Researcher: The binder covers a surface of bacterial phosphoglycolate phosphatase where nonpolar helix faces lie beside charged loops.

The target is: MRVVIFDMDGTLINSAKAIEITINTTRKKLGLTPDLSSEFIVKTINDPSKNYAVEFYGLTNVAPELKMEFEKEFIKNYALYARLYDGVKELLEKLHQNGYFIALASNAPTVSLKAILEKNKVLELFDSVVGADKNTPQKPDPTMLFNVLKEASKIRPVKYACFVGDSIKDEKAATNANIPYLQVTWGFAEASTSFLSASSTKEAYELITNLFYDN

The starting minibinder is: MLDILKRAKNLYFSINGYDEELEKDFDAMIEEFEENESDSFDDAYEMAKDFDLPDEFIELVMMLFFLDDFFDN

Co-folded model of the target and the binder:
């Protein structure tokens, strides 16, 4: 059996677009112009030393009213714009057609993951969906990857596995699980200097099939 | 987690309009969650299902949980 494990947000689902639009919409309501570029927002969100209130709004403290307005706007924008990245559905369909065991491993709660996959009409392509809970610690802990591999092994012996993600937590989880890691850079993620990376779903498919090449 | 539940209730009514009977159901669930001294999303999810709360409320809790660190870090 060949197993491919995906992260969700920033890998399969473009939640980043919802955040970007929310920032610029709420900035405009405060009279802040021009809109911030996608590049600036992505760079800032990926930098843990940055204070988002300062960088996006010039505020040292966010008033409760602004926080509520941001949350209300984000919920609307997530419903409108949080969709599969272009080519992701085709990638999952091709892997499914080629007999891959397809799994999701995300730090979000499992029930929320299934709901999101169903809304995007890809839930049926997944053989396993694992989220964080009291008994399954968040990535970079490898437990959720081990849980996927354990589930897959009950069907047939696992011959190959890889983890496909977009964050340092994903990279470390794969390392801790001793499985190959592929970083995708079509969302918020920056390219990894130490691991394979793909900038498109077509490139990701090719790299996944080359890792698991079993003649 | 308790703060997220209270904020999700307020956002639900901001989006959908106020409903006195539904507020009683939200408040009963939130009071039971506080009494159980839980702090997990899974416990909140199961309790919301047990109280037959709207799926949209559960989605709001999830999204607020996702955003919780955004302005605090």
């Amino acid at each position: 059996m060949r197993v491919v494990i995906f992260d969700m947000d920033g890998t399969l689902i473009n939640s980043a677009k919802a955040i970007e639009i929310t920032i610029n919409t709420t900035r405009k309501k405060l009279g802040l112009t021009p809109d911030l570029s996608s590049e600036f927002i992505v760079k800032t969100i990926n930098d843990p030393s940055k204070n988002y209130a300062v960088e996006f709004y010039g505020l040292t403290n966010v008033a409760p009213e602004l926080k509520m307005e941001f949350e209300k706007e984000f919920i609307k924008n997530y419903a409108l714009y949080a969709r599969l990245y272009d080519g992701v559905k085709e990638l999952l369909e091709k892997l499914h057609q080629n007999g891959y065991f397809i799994a999701l491993a995300s730090n979000a709660p499992t029930v929320s993951l299934k709901a999101i996959l169903e809304k995007n009409k890809v839930l049926e392509l997944f053989d396993s969906v694992v989220g964080a809970d009291k008994n399954t610690p968040q990535k970079p802990d490898p437990t959720m990857l081990f849980n996927v591999l354990k589930e897959a092994s009950k069907i047939r012996p696992v011959k190959y596995a890889c983890f496909v993600g977009d964050s340092i937590k994903d990279e470390k989880a794969a390392t801790n699980a001793n499985i190959p890691y592929l970083q995708v850079t079509w969302g918020f993620a920056e390219a990894s200097t130490s691991f394979l990376s793909a900038s498109s779903t077509k490139e990701a498919y090719e790299l996944i099939t080359n890792l698991f090449y079993d003649n | 987690m308790l703060d997220i539940l209270k904020r999700a209730k307020n956002l639900y009514f901001s989006i959908n309009g106020y409903d006195e009977e539904l507020e009683k159901d939200f408040d009963a669930m939130i009071e039971e969650f506080e009494e159980n001294e839980s702090d997990s999303f899974d416990d909140a999810y199961e309790m919301a299902k047990d109280f037959d709360l709207p799926d949209e409320f559960i989605e709001l809790v999830m999204m607020l949980f996702f955003l919780d660190d955004f302005f605090d870090n």

Modeller: All structures and outcomes here are computed, with binding inferred from models of the complex and never measured. Each mutant is compared with its parent, the best design so far.

Researcher: Binder L67, in helix 4, rests against target E71 and F74. Is L to F at position 67 a gain or a loss?

Modeller: A predicted loss. The mutant cannot be placed reliably, so its contacts offer no explanation.

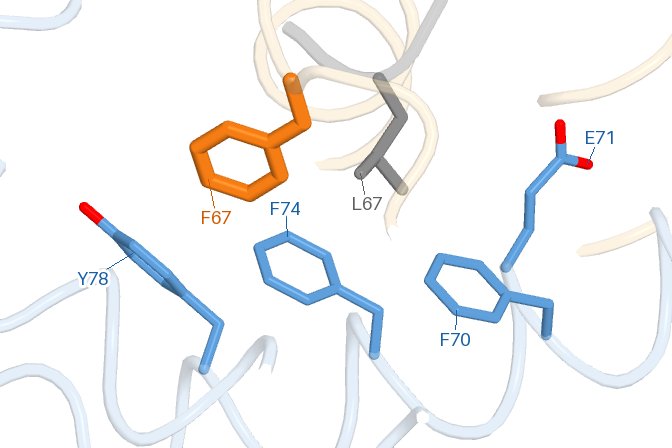
L to F at position 67, overlaid on the parent's pose, with the old side chain gray, the new orange, and target F70, E71, F74 and Y78 blue. In every panel, a dashed line is a polar contact in that particular model; the text goes by what most predictions agree on, which may be fewer bonds.

Researcher: Binder S40, in a loop, touches target K134. What does S to W at position 40 do?

Modeller: It enhances predicted binding and is kept. W40 meets both D133 and K134, probably because its broad ring covers more of that target loop.

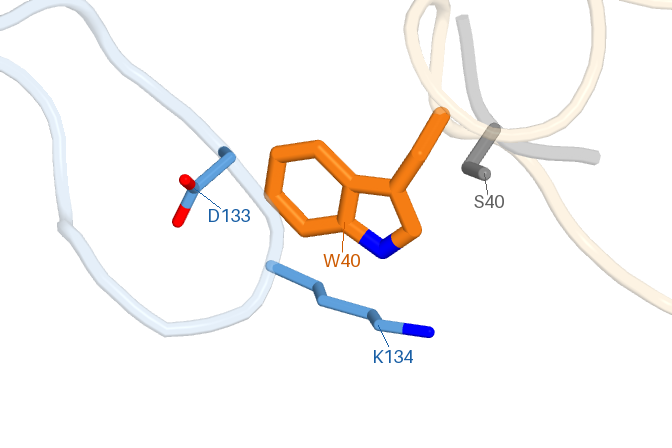
S to W at position 40, with target D133 and K134.

Researcher: Binder F66, in helix 4, contacts target Y78, S112 and I116. How does F to I at position 66 compare with the parent?

Modeller: It is predicted to outperform it by far, and becomes the parent. I66 keeps only Y78, while binder M63 gains target F74 and binder D42 hydrogen-bonds to the target's K134 backbone. A compact, branched hydrophobe may let its neighbours settle closer.

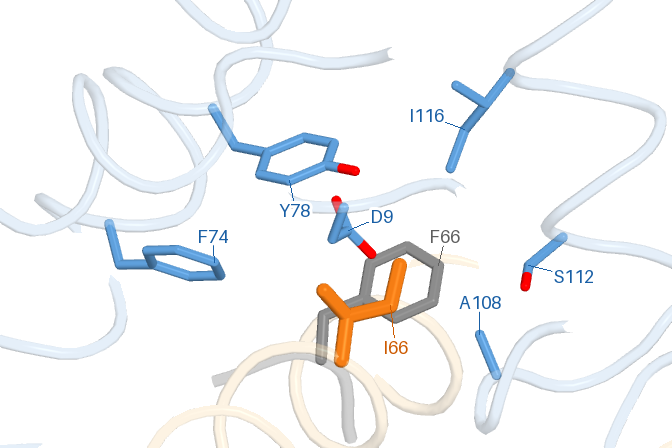
F to I at position 66, with target Y78, S112 and I116.

Researcher: Could I to D at position 66, replacing that partner of target Y78, cost some grip?

Modeller: Yes, the modelled grip loosens sharply. The binder shifts, and its D66 only grazes target A108, P109 and S112. Burying a charge in this largely nonpolar spot is probably costly.

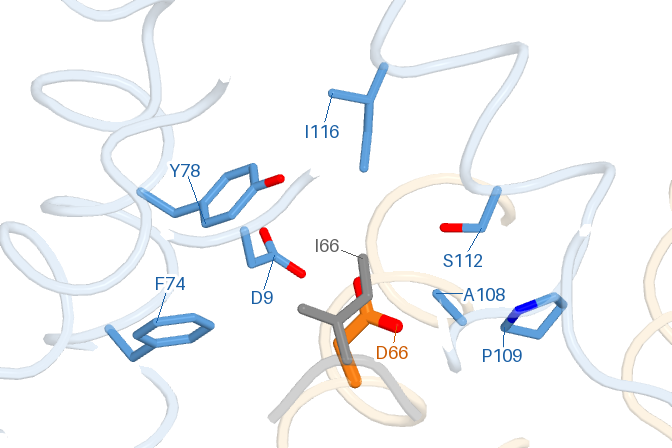
I to D at position 66, with target Y78, A108, P109 and S112.

Researcher: Binder I15, in helix 1, brushes target K72, and I66 meets target Y78. What follows from I to N at position 15 with I to M at position 66?

Modeller: Predicted binding becomes much weaker. N15 has no lasting contact, and although M66 keeps Y78, the pose moves. Flexible methionine may seat less well, but either substitution could be responsible.

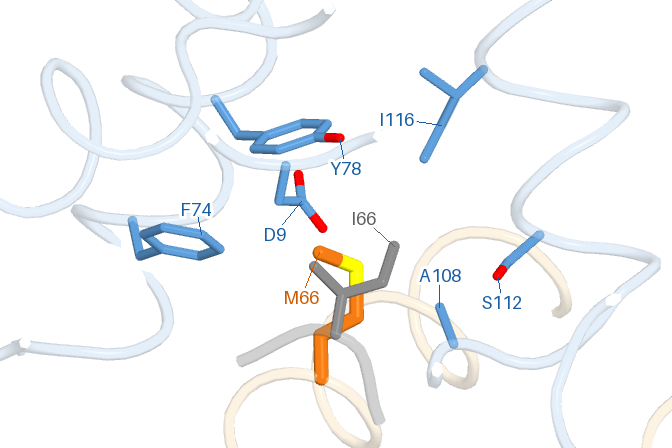
I to M at position 66, with target F74, Y78 and I116.

Researcher: Binder M63, in helix 4, lies against target F74, I75 and Y78. How does M to R at position 63 affect the favourability of binding?

Modeller: It is predicted to stay about level, so the parent stands. R63 loses F74 but retains I75 and Y78, perhaps because arginine's carbon stem stands in for methionine.

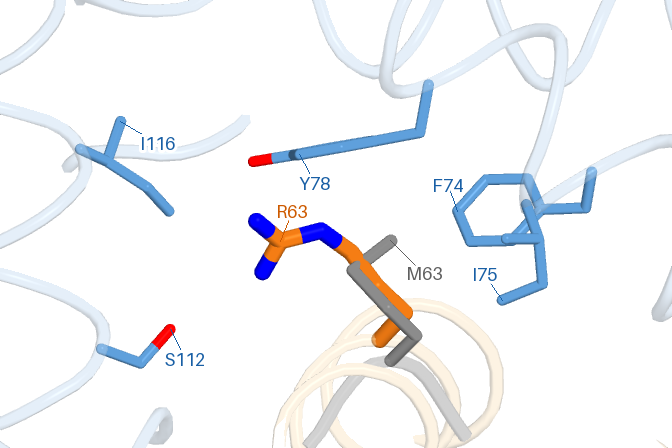
M to R at position 63, with target F74, I75 and Y78.

Researcher: Binder M63 has those same three partners, and L67 touches target F70, E71 and F74. Is M to I at position 63 with L to W at position 67 a gain or a loss?

Modeller: A large predicted loss. I63 gives up target Y78, while W67 adds target I19 and T22. Two hydrogen bonds disappear elsewhere. The large ring may crowd the interface, as phenylalanine might have, though its effect is not isolated.

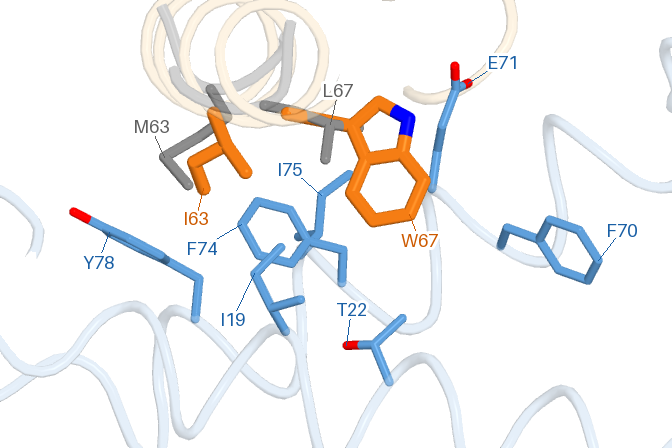
L to W at position 67 and M to I at position 63, with target I19, T22, F74 and Y78.

Researcher: In helix 4, binder F65 touches target P109, and binder F70 touches target D9, S15, I19 and F74. Explain what F to M at position 65 with F to I at position 70 does.

Modeller: The pair improves computed binding, and both carry forward. M65 keeps P109, and I70 sits against target I19, F74 and F188. Slimmer hydrophobes may fit better, but neither earns the credit alone.

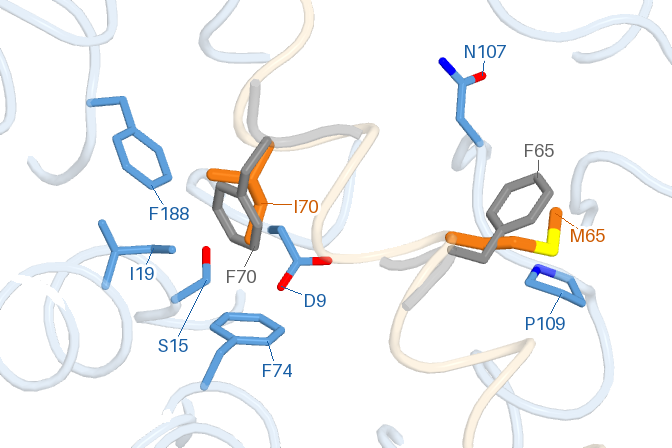
F to I at position 70 and F to M at position 65, with target I19, F74, P109 and F188.

Researcher: Binder D42, in helix 3, sits by target D133 and bonds to the K134 backbone, while I66 meets target Y78. Evaluate D to Y at position 42 with I to E at position 66.

Modeller: This mutant is expected to fall far below the parent. Y42 finds no stable partner, and E66 lies near target D9. Repulsion between those acids and the lost hydrogen bond may both contribute.

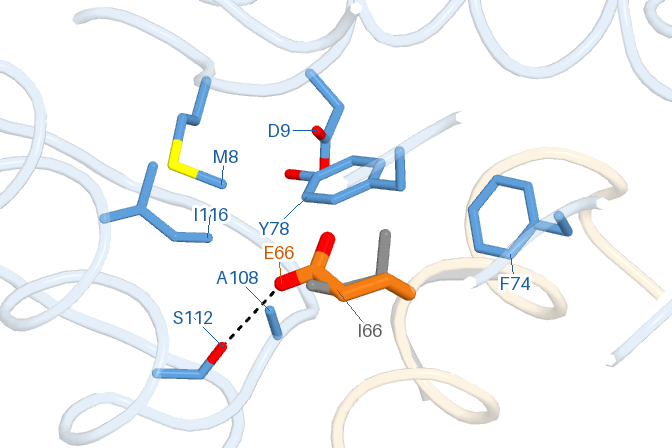
I to E at position 66, with target D9, F74 and Y78.

Researcher: Binder I15 now rests on target K72, and the backbone of binder D72, in the tail, bonds to target K169. Could I to M at position 15 with D to E at position 72 loosen the grip?

Modeller: No, the predicted grip stays much as before, and neither is kept. M15 still meets K72, while E72 skims target Q138 and K169. Each preserves its chemical character, which may explain the tolerance.

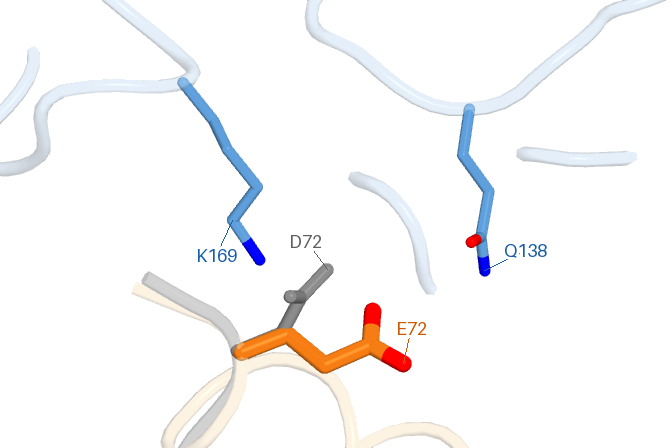
D to E at position 72, with target Q138 and K169.

Researcher: Binder D43, in helix 3, forms a salt bridge with target K134. What consequence does D to E at position 43 have?

Modeller: Essentially none for predicted binding, so D43 stays. The longer acid makes the same bridge, apparently to no extra benefit.

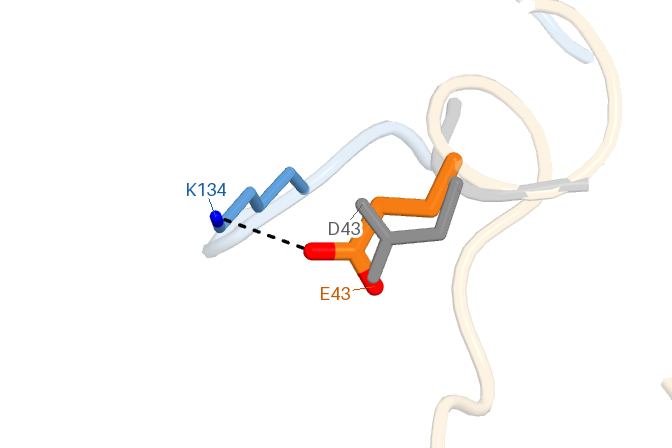
D to E at position 43, with target K134.

Researcher: Binder L11, in helix 1, nestles against target M68, E71 and K72, and D42 contacts target D133 and K134. How does favourability respond to L to F at position 11 with D to L at position 42?

Modeller: It drops steeply in the prediction. No trustworthy pose emerges, leaving the contacts and the cause uncertain.

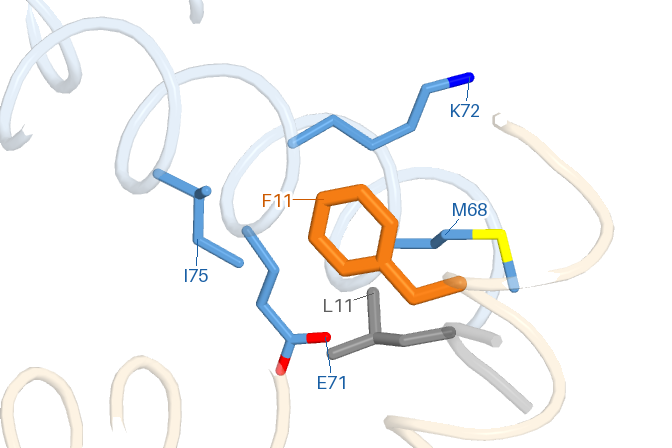
L to F at position 11, with target M68, E71, K72 and I75.

Researcher: Is D to S at position 42, beside target D133 and K134, a gain or a loss on its own?

Modeller: A wash, as modelled, and it is not adopted. S42 hydrogen-bonds to D133 in place of K134. Relief of charge repulsion may offset binder W40 losing target N135 and T136.

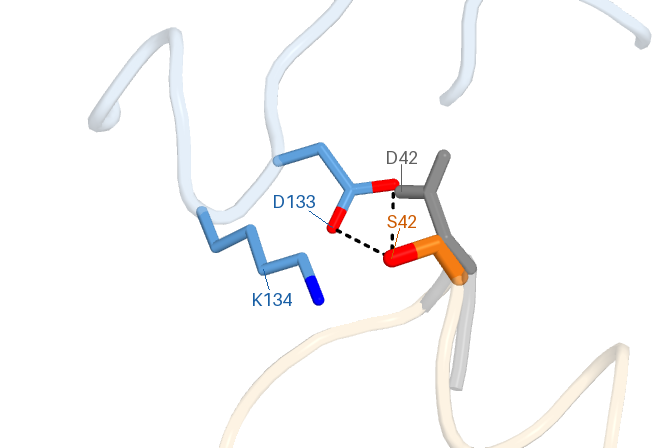
D to S at position 42, with target D133 and K134.

Researcher: What does D to N at position 43 do, given that aspartate's bridge to target K134?

Modeller: It leaves predicted binding about unchanged, and the parent remains. Neutral N43 hardly reaches K134, suggesting that the bridge contributes little.

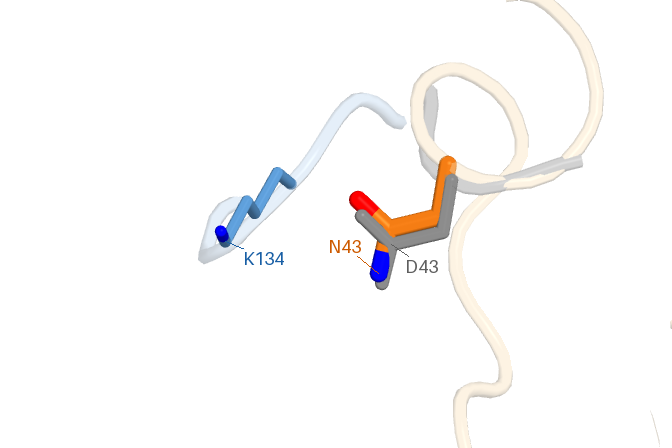
D to N at position 43, with target K134.

Researcher: The binder's terminal N73 hydrogen-bonds to the backbone of target I45. How does N to V at position 73 compare?

Modeller: It is expected to match the parent, which stays. V73 leans on target N46, perhaps trading a hydrogen bond for comparable packing.

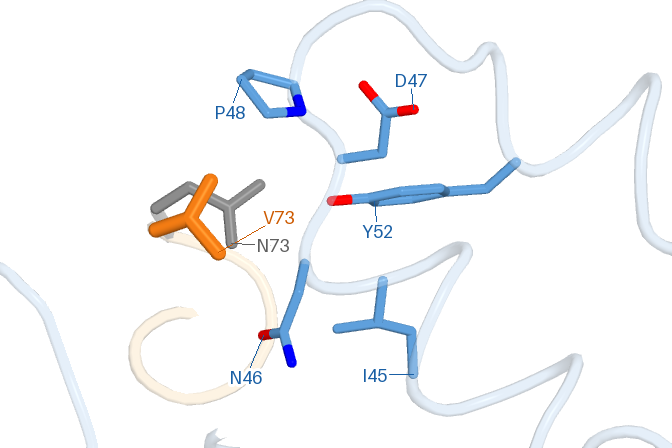
N to V at position 73, with target I45 and N46.

Researcher: Binder L11 touches target M68, E71 and K72, and M65 touches target P109. Could L to Y at position 11 with M to Y at position 65 cost some grip?

Modeller: Yes, the computed grip slackens greatly. Both keep those partners, with Y11 adding a hydrogen bond to E71 and Y65 reaching target A108. However, binder I15, F41 and D69 lose contacts, and binder D68 approaches the like-charged target E71. Either ring may disturb the wider fit.

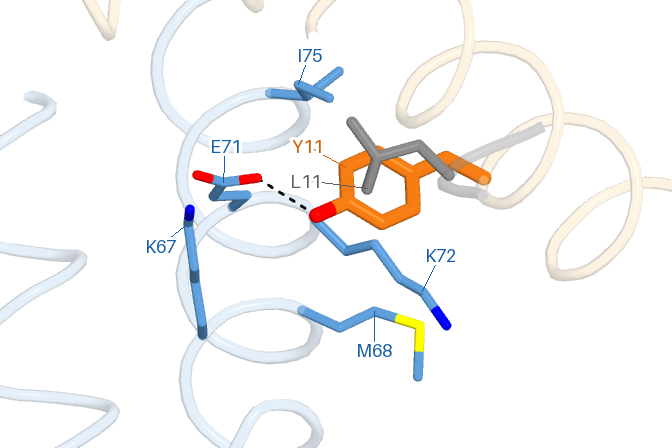
L to Y at position 11, with target M68, E71 and K72.

Researcher: Which design is best overall?

Modeller: The one combining S to W at position 40, F to M at position 65, F to I at position 66 and F to I at position 70. Its predicted binding is far better than the starting design's, and its interface is modelled with confidence.

Its sequence is: MLDILKRAKNLYFSINGYDEELEKDFDAMIEEFEENESDWFDDAYEMAKDFDLPDEFIELVMMLMILDDIFDN

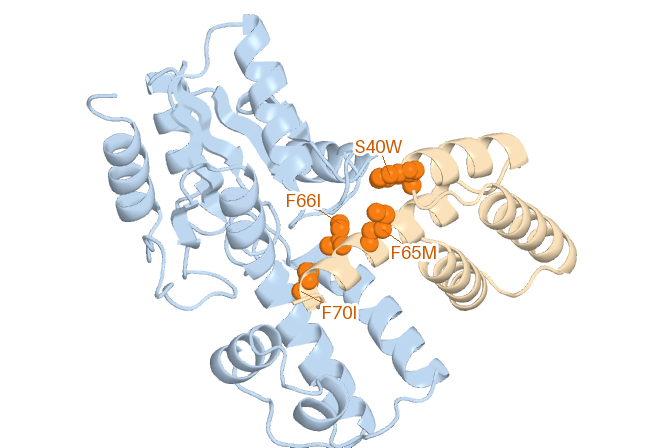
The whole final complex, with the target pale blue, the binder pale orange and side chains that differ from the start as orange spheres.

Researcher: What does this target want from a binder?

Modeller: The predictions favor a nonpolar face on helix 4, with binder M63, I66, L67, I70 and F71 covering target I19, F70, F74, I75 and Y78. Compact isoleucine at position 66 is the clearest preference, and leucine fares best at 67. On the flanks, they favor broad W40 against the target loop from D133 to P137, and the best design has L11 by target E71 and M65 on target P109.

Binder positions 43, 72 and 73 appear tolerant, as do 42 to serine and 63 to arginine. The predictions argue against acids at 66 and aromatic rings at 66 or 67. Rings at 11 also look unfavourable, though that evidence comes only from paired substitutions.